The target is the small ribosomal subunit protein bS16 from Chloroflexota.

Target sequence: MVRLRLKRIGAKKQPSYRVIAIDKEAPRDGRALDVVGQYNPRTQPETIELDEARVYHWLSVGAQPSESVVVLLKKMGTYERFERFKAGEDVEVLVAEYQKVEAARKINPQTRRDDIAANKKKAEKAEA

Starting minibinder sequence: SPEYARRLRRLLRRLARLRRRVRRAYARFRRAYFGSRDPEEIDRALERFRRLADRFFRLYVRIGRLIGKAGEDDRPVVREAREVLDA

Predicted complex (target, then binder):
């Protein structure tokens, strides 16, 4: 059975994750079957980026998301779009809709706090 | 239309065959990963599984697009397609 779960890829004390498909019985650092997204909890709000077409693929073959991944899929509205995908809606339309959701989070000042801080430092250096 | 139904059924037969190949490739990967543990066998089995899974998904998407173009006369074959997609 395939699961969708988070795989840590960040430095110690700087967690960052890939969303991966992996066999349920594989060890934590086992071979991933696919990479379907990334999650950075250190931004405000957290950065969630998904390849929803690949997510639909894994869900369509019965992959079970971990509790952590379920939270991400709910936040991005992925389950509702997956039901529309199963009903025959064009995957490109669904992914375009998803991209608007993802972009709206980046425009929110809280979503972009890490980016805003980095840009501020660049601007201050350039002006100095 | 009869041409729509023939086209859709042809794709569904192809999808069913490909699904079986994907399932067999996954079983082979599992036997390598949890059984023999030969790194080269694992890599080859995973790569084959991924290629077949990608082909399966592309065909799945193409079938979904064709379903979206169905007319009212095509409802029986669309029901058949839904069952195959959900298998």
């Amino acid at each position: 059975m395939v699961r969708l779960r988070l795989k840590r890829i960040g430095a110690k004390k700087q967690p960052s994750y890939r969303v991966i498909a992996i066999d349920k019985e594989a060890p934590r650092d086992g071979r991933a079957l696919d990479v379907v997204g990334q999650y950075n909890p250190r931004t405000q709000p957290e950065t969630i980026e998904l390849d929803e077409a690949r997510v639909y693929h894994w869900l369509s073959v019965g992959a079970q998301p971990s509790e952590s991944v379920v939270v991400l899929l709910k936040k991005m509205g992925t389950y509702e779009r997956f039901e529309r995908f199963k009903a025959g809606e064009d995957v490109e339309v669904l992914v375009a809709e998803y991209q608007k959701v993802e972009a709206a989070r980046k425009i929110n000042p809280q979503t972009r706090r890490d980016d805003i801080a980095a840009n501020k430092k660049k601007a201050e250096k350039a002006e100095a | 239309s009869p041409e729509y139904a023939r086209r859709l059924r042809r794709l569904l037969r192809r999808l069913a065959r490909l699904r079986r190949r994907v399932r067999r490739a996954y079983a082979r990967f599992r036997r390598a990963y949890f059984g023999s543990r030969d790194p080269e066998e694992i890599d080859r089995a995973l790569e084959r599984f991924r290629r077949l899974a990608d082909r399966f998904f592309r065909l799945y998407v193409r079938i979904g697009r064709l379903i979206g173009k169905a007319g009212e006369d095509d409802r029986p074959v669309v029901r058949e397609a839904r069952e195959v997609l959900d298998a």

All structures and outcomes described here are a model's predictions, plausible but untested by experiment.

## Isoleucine at 34

With isoleucine in place of Phe34, the binder's predicted affinity is much lower. The phenylalanine, on helix 1, rests against target Asp23, Glu25 and Ala26, a patch that a shorter, branched side chain may cover poorly. The variant cannot be placed reliably on the target, so its contacts are unknown.

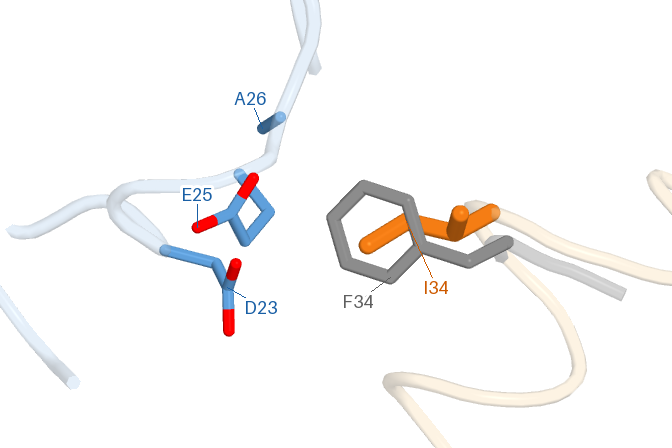
Isoleucine (orange) in place of binder Phe34 (gray), with target Asp23, Glu25 and Ala26 (blue). The close-ups each come from a single predicted structure, whose polar contacts are dashed; the text counts only contacts that most of the models share.

## Tryptophan at 49

Tryptophan in place of Phe49, on the binder's helix 2, is predicted to diminish binding. Either ring lies against target Trp58, but binder Leu46 loses contact with target Leu33, suggesting that the extra bulk disturbs nearby packing.

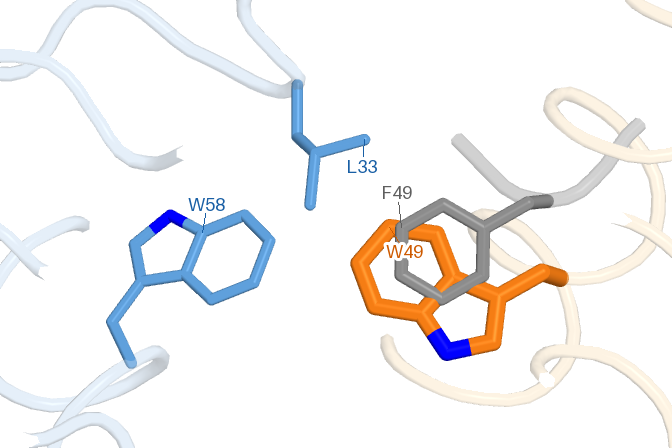
Tryptophan in place of Phe49, with target Leu33 and Trp58.

## Lysine at 50

Lysine in place of Arg50 leaves predicted affinity about the same and is not kept. This helix 2 position retains its hydrogen bond to the backbone of target Leu33. It gives up a salt bridge to target Asp34 but also escapes the like charge of target Arg54, changes that may cancel.

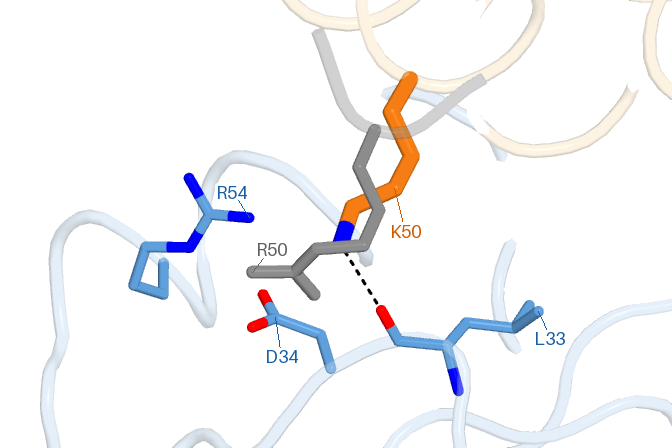
Lysine in place of Arg50, with target Leu33, Asp34 and Arg54.

## Aspartate at 49, methionine at 57

A variant with aspartate in place of Phe49 and methionine in place of Phe57 is predicted to bind far more weakly. In the parent sequence, Phe49 meets target Trp58, and Phe57 meets target Tyr56, His57 and Phe85. No dependable bound structure emerges. Lost aromatic packing is a likely cause, though the mutations' effects cannot be separated.

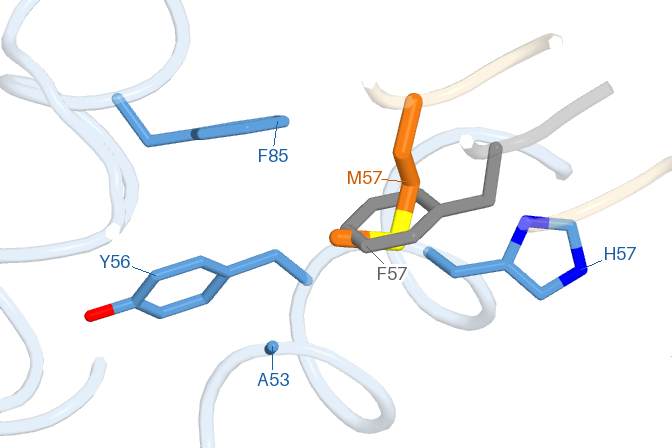
Methionine in place of Phe57, with target Tyr56, His57 and Phe85.

## Tyrosine at 57, tryptophan at 65

Together, tyrosine in place of Phe57 and tryptophan in place of Arg65 lower predicted affinity. Tyrosine preserves the ring contacts and adds a hydrogen bond to the backbone of target Ala53. Tryptophan gives up arginine's salt bridge to target Asp90 and only grazes target Gly88. That loss may outweigh the new bond, but neither mutation is tested alone.

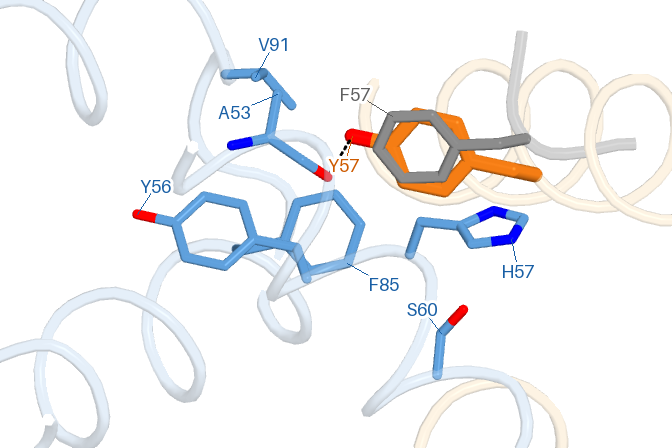
Tyrosine in place of Phe57, with target Ala53, Tyr56, His57 and Phe85.

## Lysine at 50, glutamate at 73

Lysine in place of Arg50, combined with glutamate in place of Asp73, is predicted to boost binding, and both enter the parent sequence. As with lysine alone, the hydrogen bond to target Leu33 persists and binder Arg30 gains packing against target Asp23. Since lysine alone is neutral, the gain seems to need Glu73. The contacts do not explain why, as neither acid at this helix 3 position steadily touches the target.

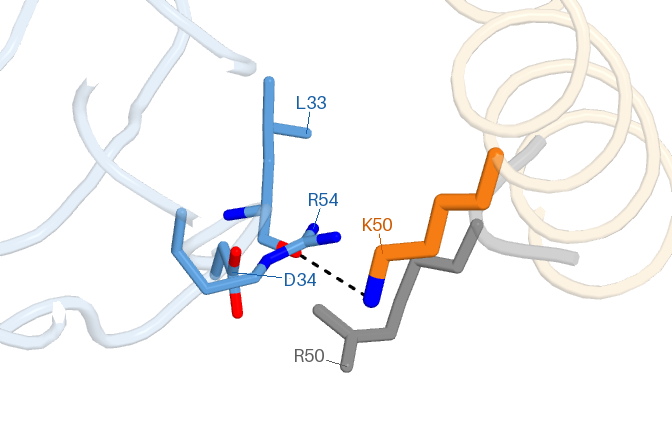
Lysine in place of Arg50, with target Leu33, Asp34 and Arg54.

## Leucine at 56, alanine at 60

Predicted affinity is lower with leucine in place of Phe56 and alanine in place of Tyr60. Leucine hardly reaches target Val61, the phenylalanine's partner, while alanine loses tyrosine's contacts with target Ser60 and Phe85. Both mutations remove packing surface from helix 2, and either could be responsible.

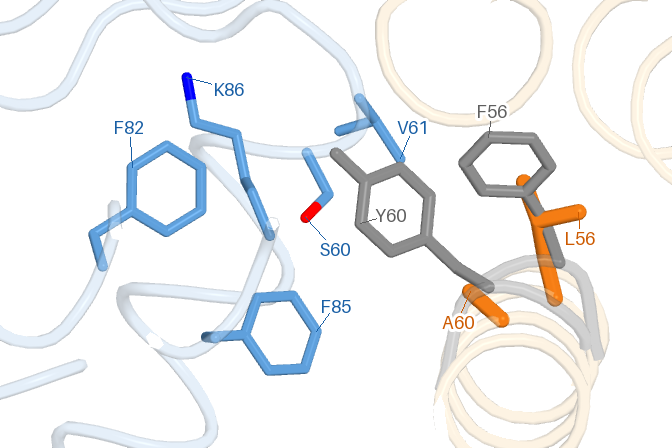
Leucine in place of Phe56 and alanine in place of Tyr60, with target Ser60, Val61 and Phe85.

## Histidine at 82

With histidine in place of Arg82, the binder is predicted to bind more tightly, and the mutation is carried forward. Arginine reaches from helix 3 to lie against target Ala87, whereas histidine only brushes target Lys86 and Ala87. Lighter contact does not explain the gain, though less positive charge near that lysine might.

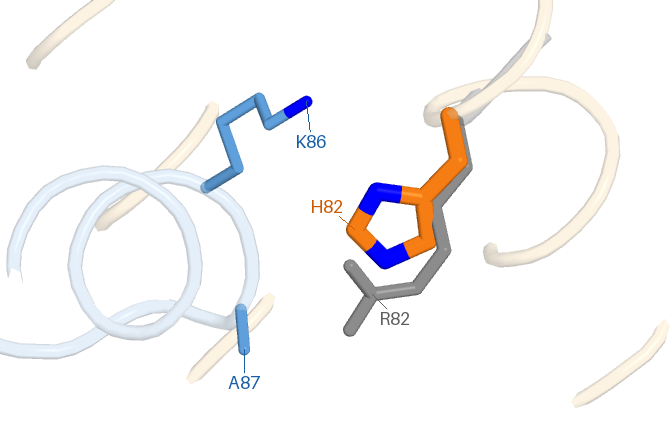
Histidine in place of Arg82, with target Lys86 and Ala87.

## Tryptophan at 34

Tryptophan in place of Phe34 lowers predicted affinity. The larger ring still covers target Glu25 and Ala26, but both it and binder Arg30 stop packing against target Asp23. Although a hydrogen bond involving the backbone appears between binder Ala53 and target His57, the poorer fit around Asp23 seems to matter more.

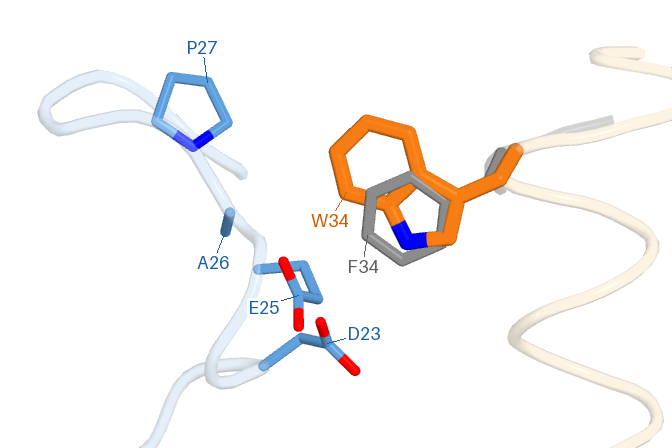
Tryptophan in place of Phe34, with target Asp23, Glu25 and Ala26.

## Glutamine at 33

Glutamine in place of Tyr33 is predicted to diminish binding sharply. This helix 1 tyrosine lies along target Arg31 and hydrogen-bonds to its backbone. Glutamine does neither, merely skimming target Ala26, and binder Leu46 also loses contact with Arg31. The rigid ring probably both supplies packing surface and positions the hydroxyl, which a flexible amide cannot imitate.

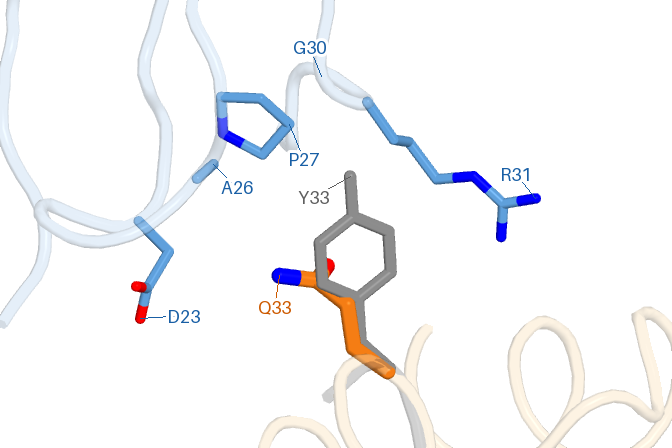
Glutamine in place of Tyr33, with target Ala26 and Arg31.

## Leucine at 30, alanine at 68

The variant carrying leucine in place of Arg30 and alanine in place of Gly68 has much lower predicted affinity. Leucine still touches target Asp23 but cannot form arginine's salt bridges to Asp23 and Glu25, and binder Phe34 loses its Asp23 contact. On helix 2, alanine firms up a faint contact with target Gly88. Leaving the acidic patch unpaired is a plausible cause, but alanine may contribute.

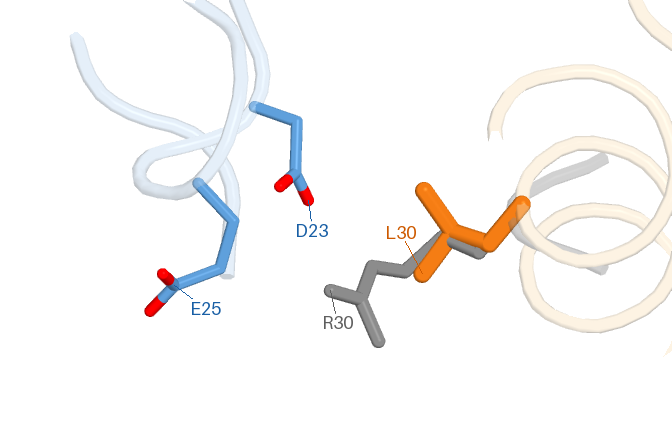
Leucine in place of Arg30, with target Asp23 and Glu25.

## Isoleucine at 60

The binder is predicted to bind more weakly with isoleucine in place of Tyr60. Tyrosine spans target Ser60, Phe85 and Lys86, while isoleucine reaches only Phe85. Hydrophobicity alone appears insufficient here without the reach of the aromatic side chain.

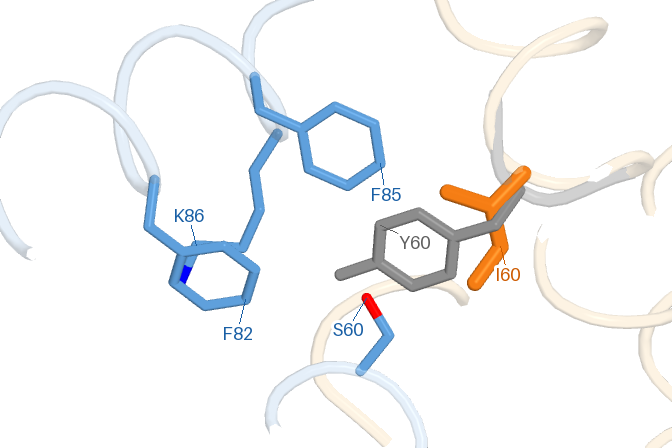
Isoleucine in place of Tyr60, with target Ser60, Phe85 and Lys86.

## Arginine at 49, valine at 68

Arginine in place of Phe49, paired with valine in place of Gly68, is predicted to diminish binding greatly. Arginine still meets target Trp58, and valine presses on target Gly88. However, binder Lys50 loses its hydrogen bond to target Leu33, and binder Phe56 leaves target Ser60 and Val61. Charge at a hydrophobic site, bulk replacing glycine, or both may shift helix 2.

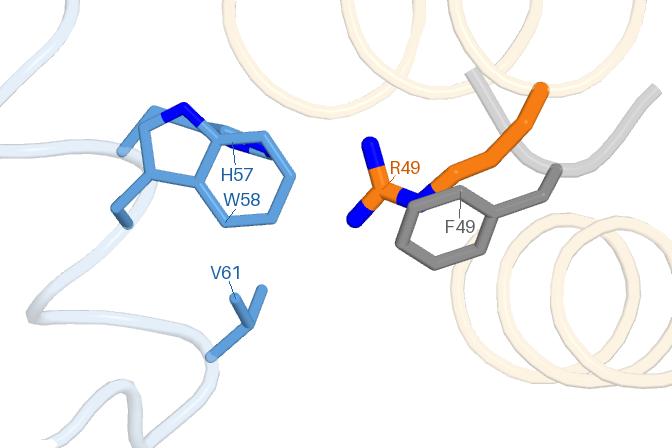
Arginine in place of Phe49, with target His57, Trp58 and Val61.

## Leucine at 34, lysine at 42

With leucine in place of Phe34 and lysine in place of Ile42, predicted affinity is far lower. Leucine loses the ring's hold on target Asp23, Glu25 and Ala26, and binder Arg30 loses its salt bridge to Glu25. Lysine drops isoleucine's faint contact with target Arg31, which may repel it. The result fits a preference for phenylalanine at 34 without isolating it.

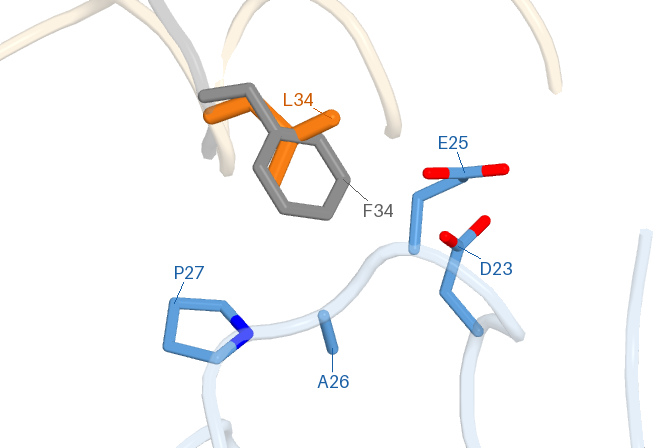
Leucine in place of Phe34, with target Asp23, Glu25 and Ala26.

## Threonine at 64

Threonine in place of Gly64 gives higher predicted affinity and joins the parent sequence. Glycine scarcely contacts target Phe85 and Gly88, whereas threonine settles against target Phe85 and Lys86. Binder Phe57 also gains contact with target Ser60. The small side chain probably fills a gap between helix 2 and the target.

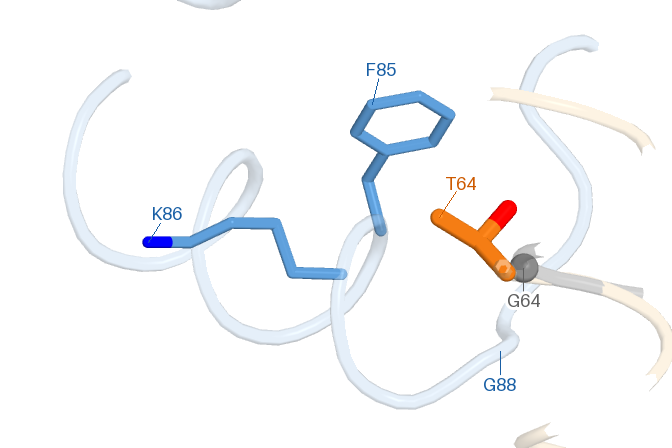
Threonine in place of Gly64, with target Phe85, Lys86 and Gly88.

## Isoleucine at 61, asparagine at 64

A variant with isoleucine in place of Val61 and asparagine in place of Thr64 is predicted to bind much more weakly. Local packing survives: isoleucine even adds target Val91, and asparagine hydrogen-bonds to the backbone of target Phe85. Yet binder Phe56 and Phe57 lose target Ser60, and binder Arg30 stops packing against target Asp23. The larger pair may unsettle the wider interface.

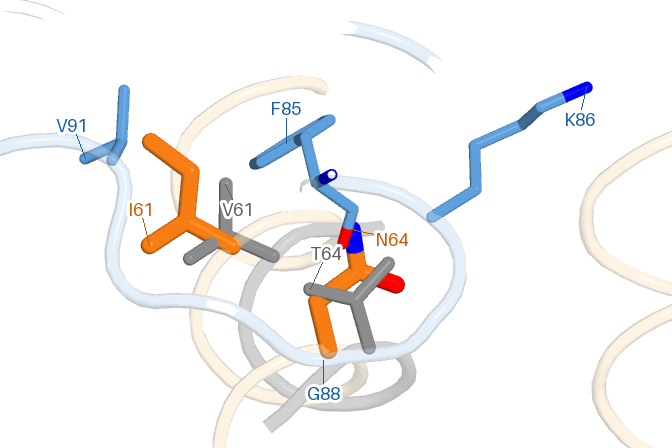
Isoleucine in place of Val61 and asparagine in place of Thr64, with target Phe85, Lys86 and Val91.

## Lysine at 61

Predicted affinity is essentially unchanged by lysine in place of Val61, so valine stays. Lysine keeps the contact with target Phe85 and adds target Val91, presumably packing through its hydrocarbon stem while its charge remains exposed.

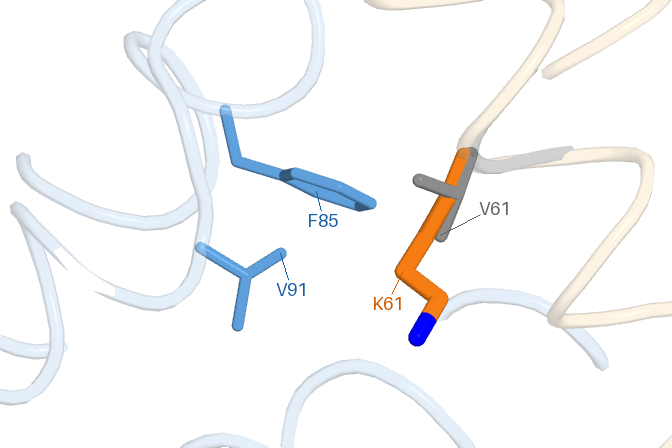
Lysine in place of Val61, with target Phe85 and Val91.

## Alanine at 43

Alanine in place of Asp43 makes little difference to predicted binding and is not adopted. The salt bridge from helix 2 to target Arg31 disappears with nothing replacing it. Such a pair may add little when water competes for both charges.

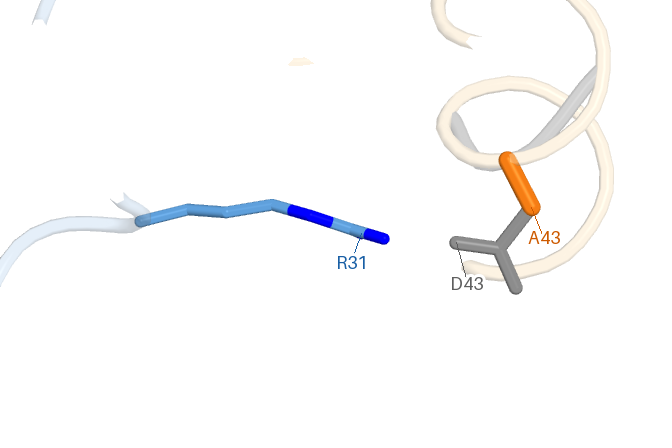
Alanine in place of Asp43, with target Arg31.

## Glutamate at 26

With glutamate in place of Tyr26, predicted affinity holds roughly level, and the parent sequence is retained. Tyrosine, on helix 1, contacts target Val2 and hydrogen-bonds to target Asp23. Glutamate instead bonds to the backbone of target Met1, perhaps offsetting those losses and its like charge near Asp23.

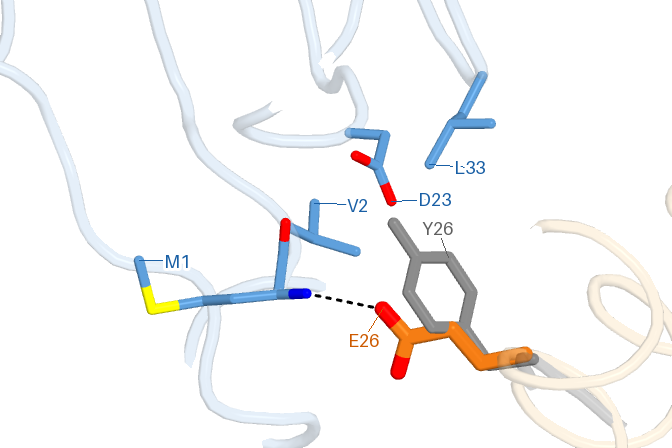
Glutamate in place of Tyr26, with target Met1, Val2 and Asp23.

## The final design and what the target favors

The best design carries lysine in place of Arg50, threonine in place of Gly64, glutamate in place of Asp73 and histidine in place of Arg82. Its interface is confidently modelled, and its predicted affinity is much higher than that of the starting design.

Final sequence: SPEYARRLRRLLRRLARLRRRVRRAYARFRRAYFGSRDPEEIDRALERFKRLADRFFRLYVRITRLIGKAGEEDRPVVREAHEVLDA

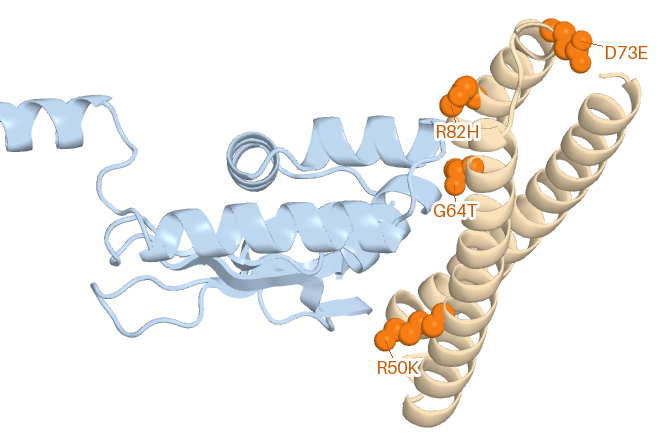
The final complex, with the target pale blue, the binder pale orange and side chains that differ from the start as orange spheres.

On the binder's helix 1, the predictions favor tyrosine at 33 against target Arg31, and phenylalanine at 34 over target Asp23, Glu25 and Ala26. Arginine at 30 probably helps by pairing with those acids.

On helix 2, they favor phenylalanine at 49 against target Trp58, and tyrosine at 60 and a compact threonine at 64 against target Phe85 and Lys86. Paired mutations also suggest keeping binder Phe56, Phe57, Arg65 and Gly68. Lys50 with Glu73, and His82, are favored for less evident reasons, while positions 26, 43 and 61 each tolerate a change of charge.

The predictions argue against shrinking the central aromatic side chains or enlarging those at 34 and 49 to tryptophan. They also disfavor new local contacts that come at the expense of established packing around target Asp23 and Ser60.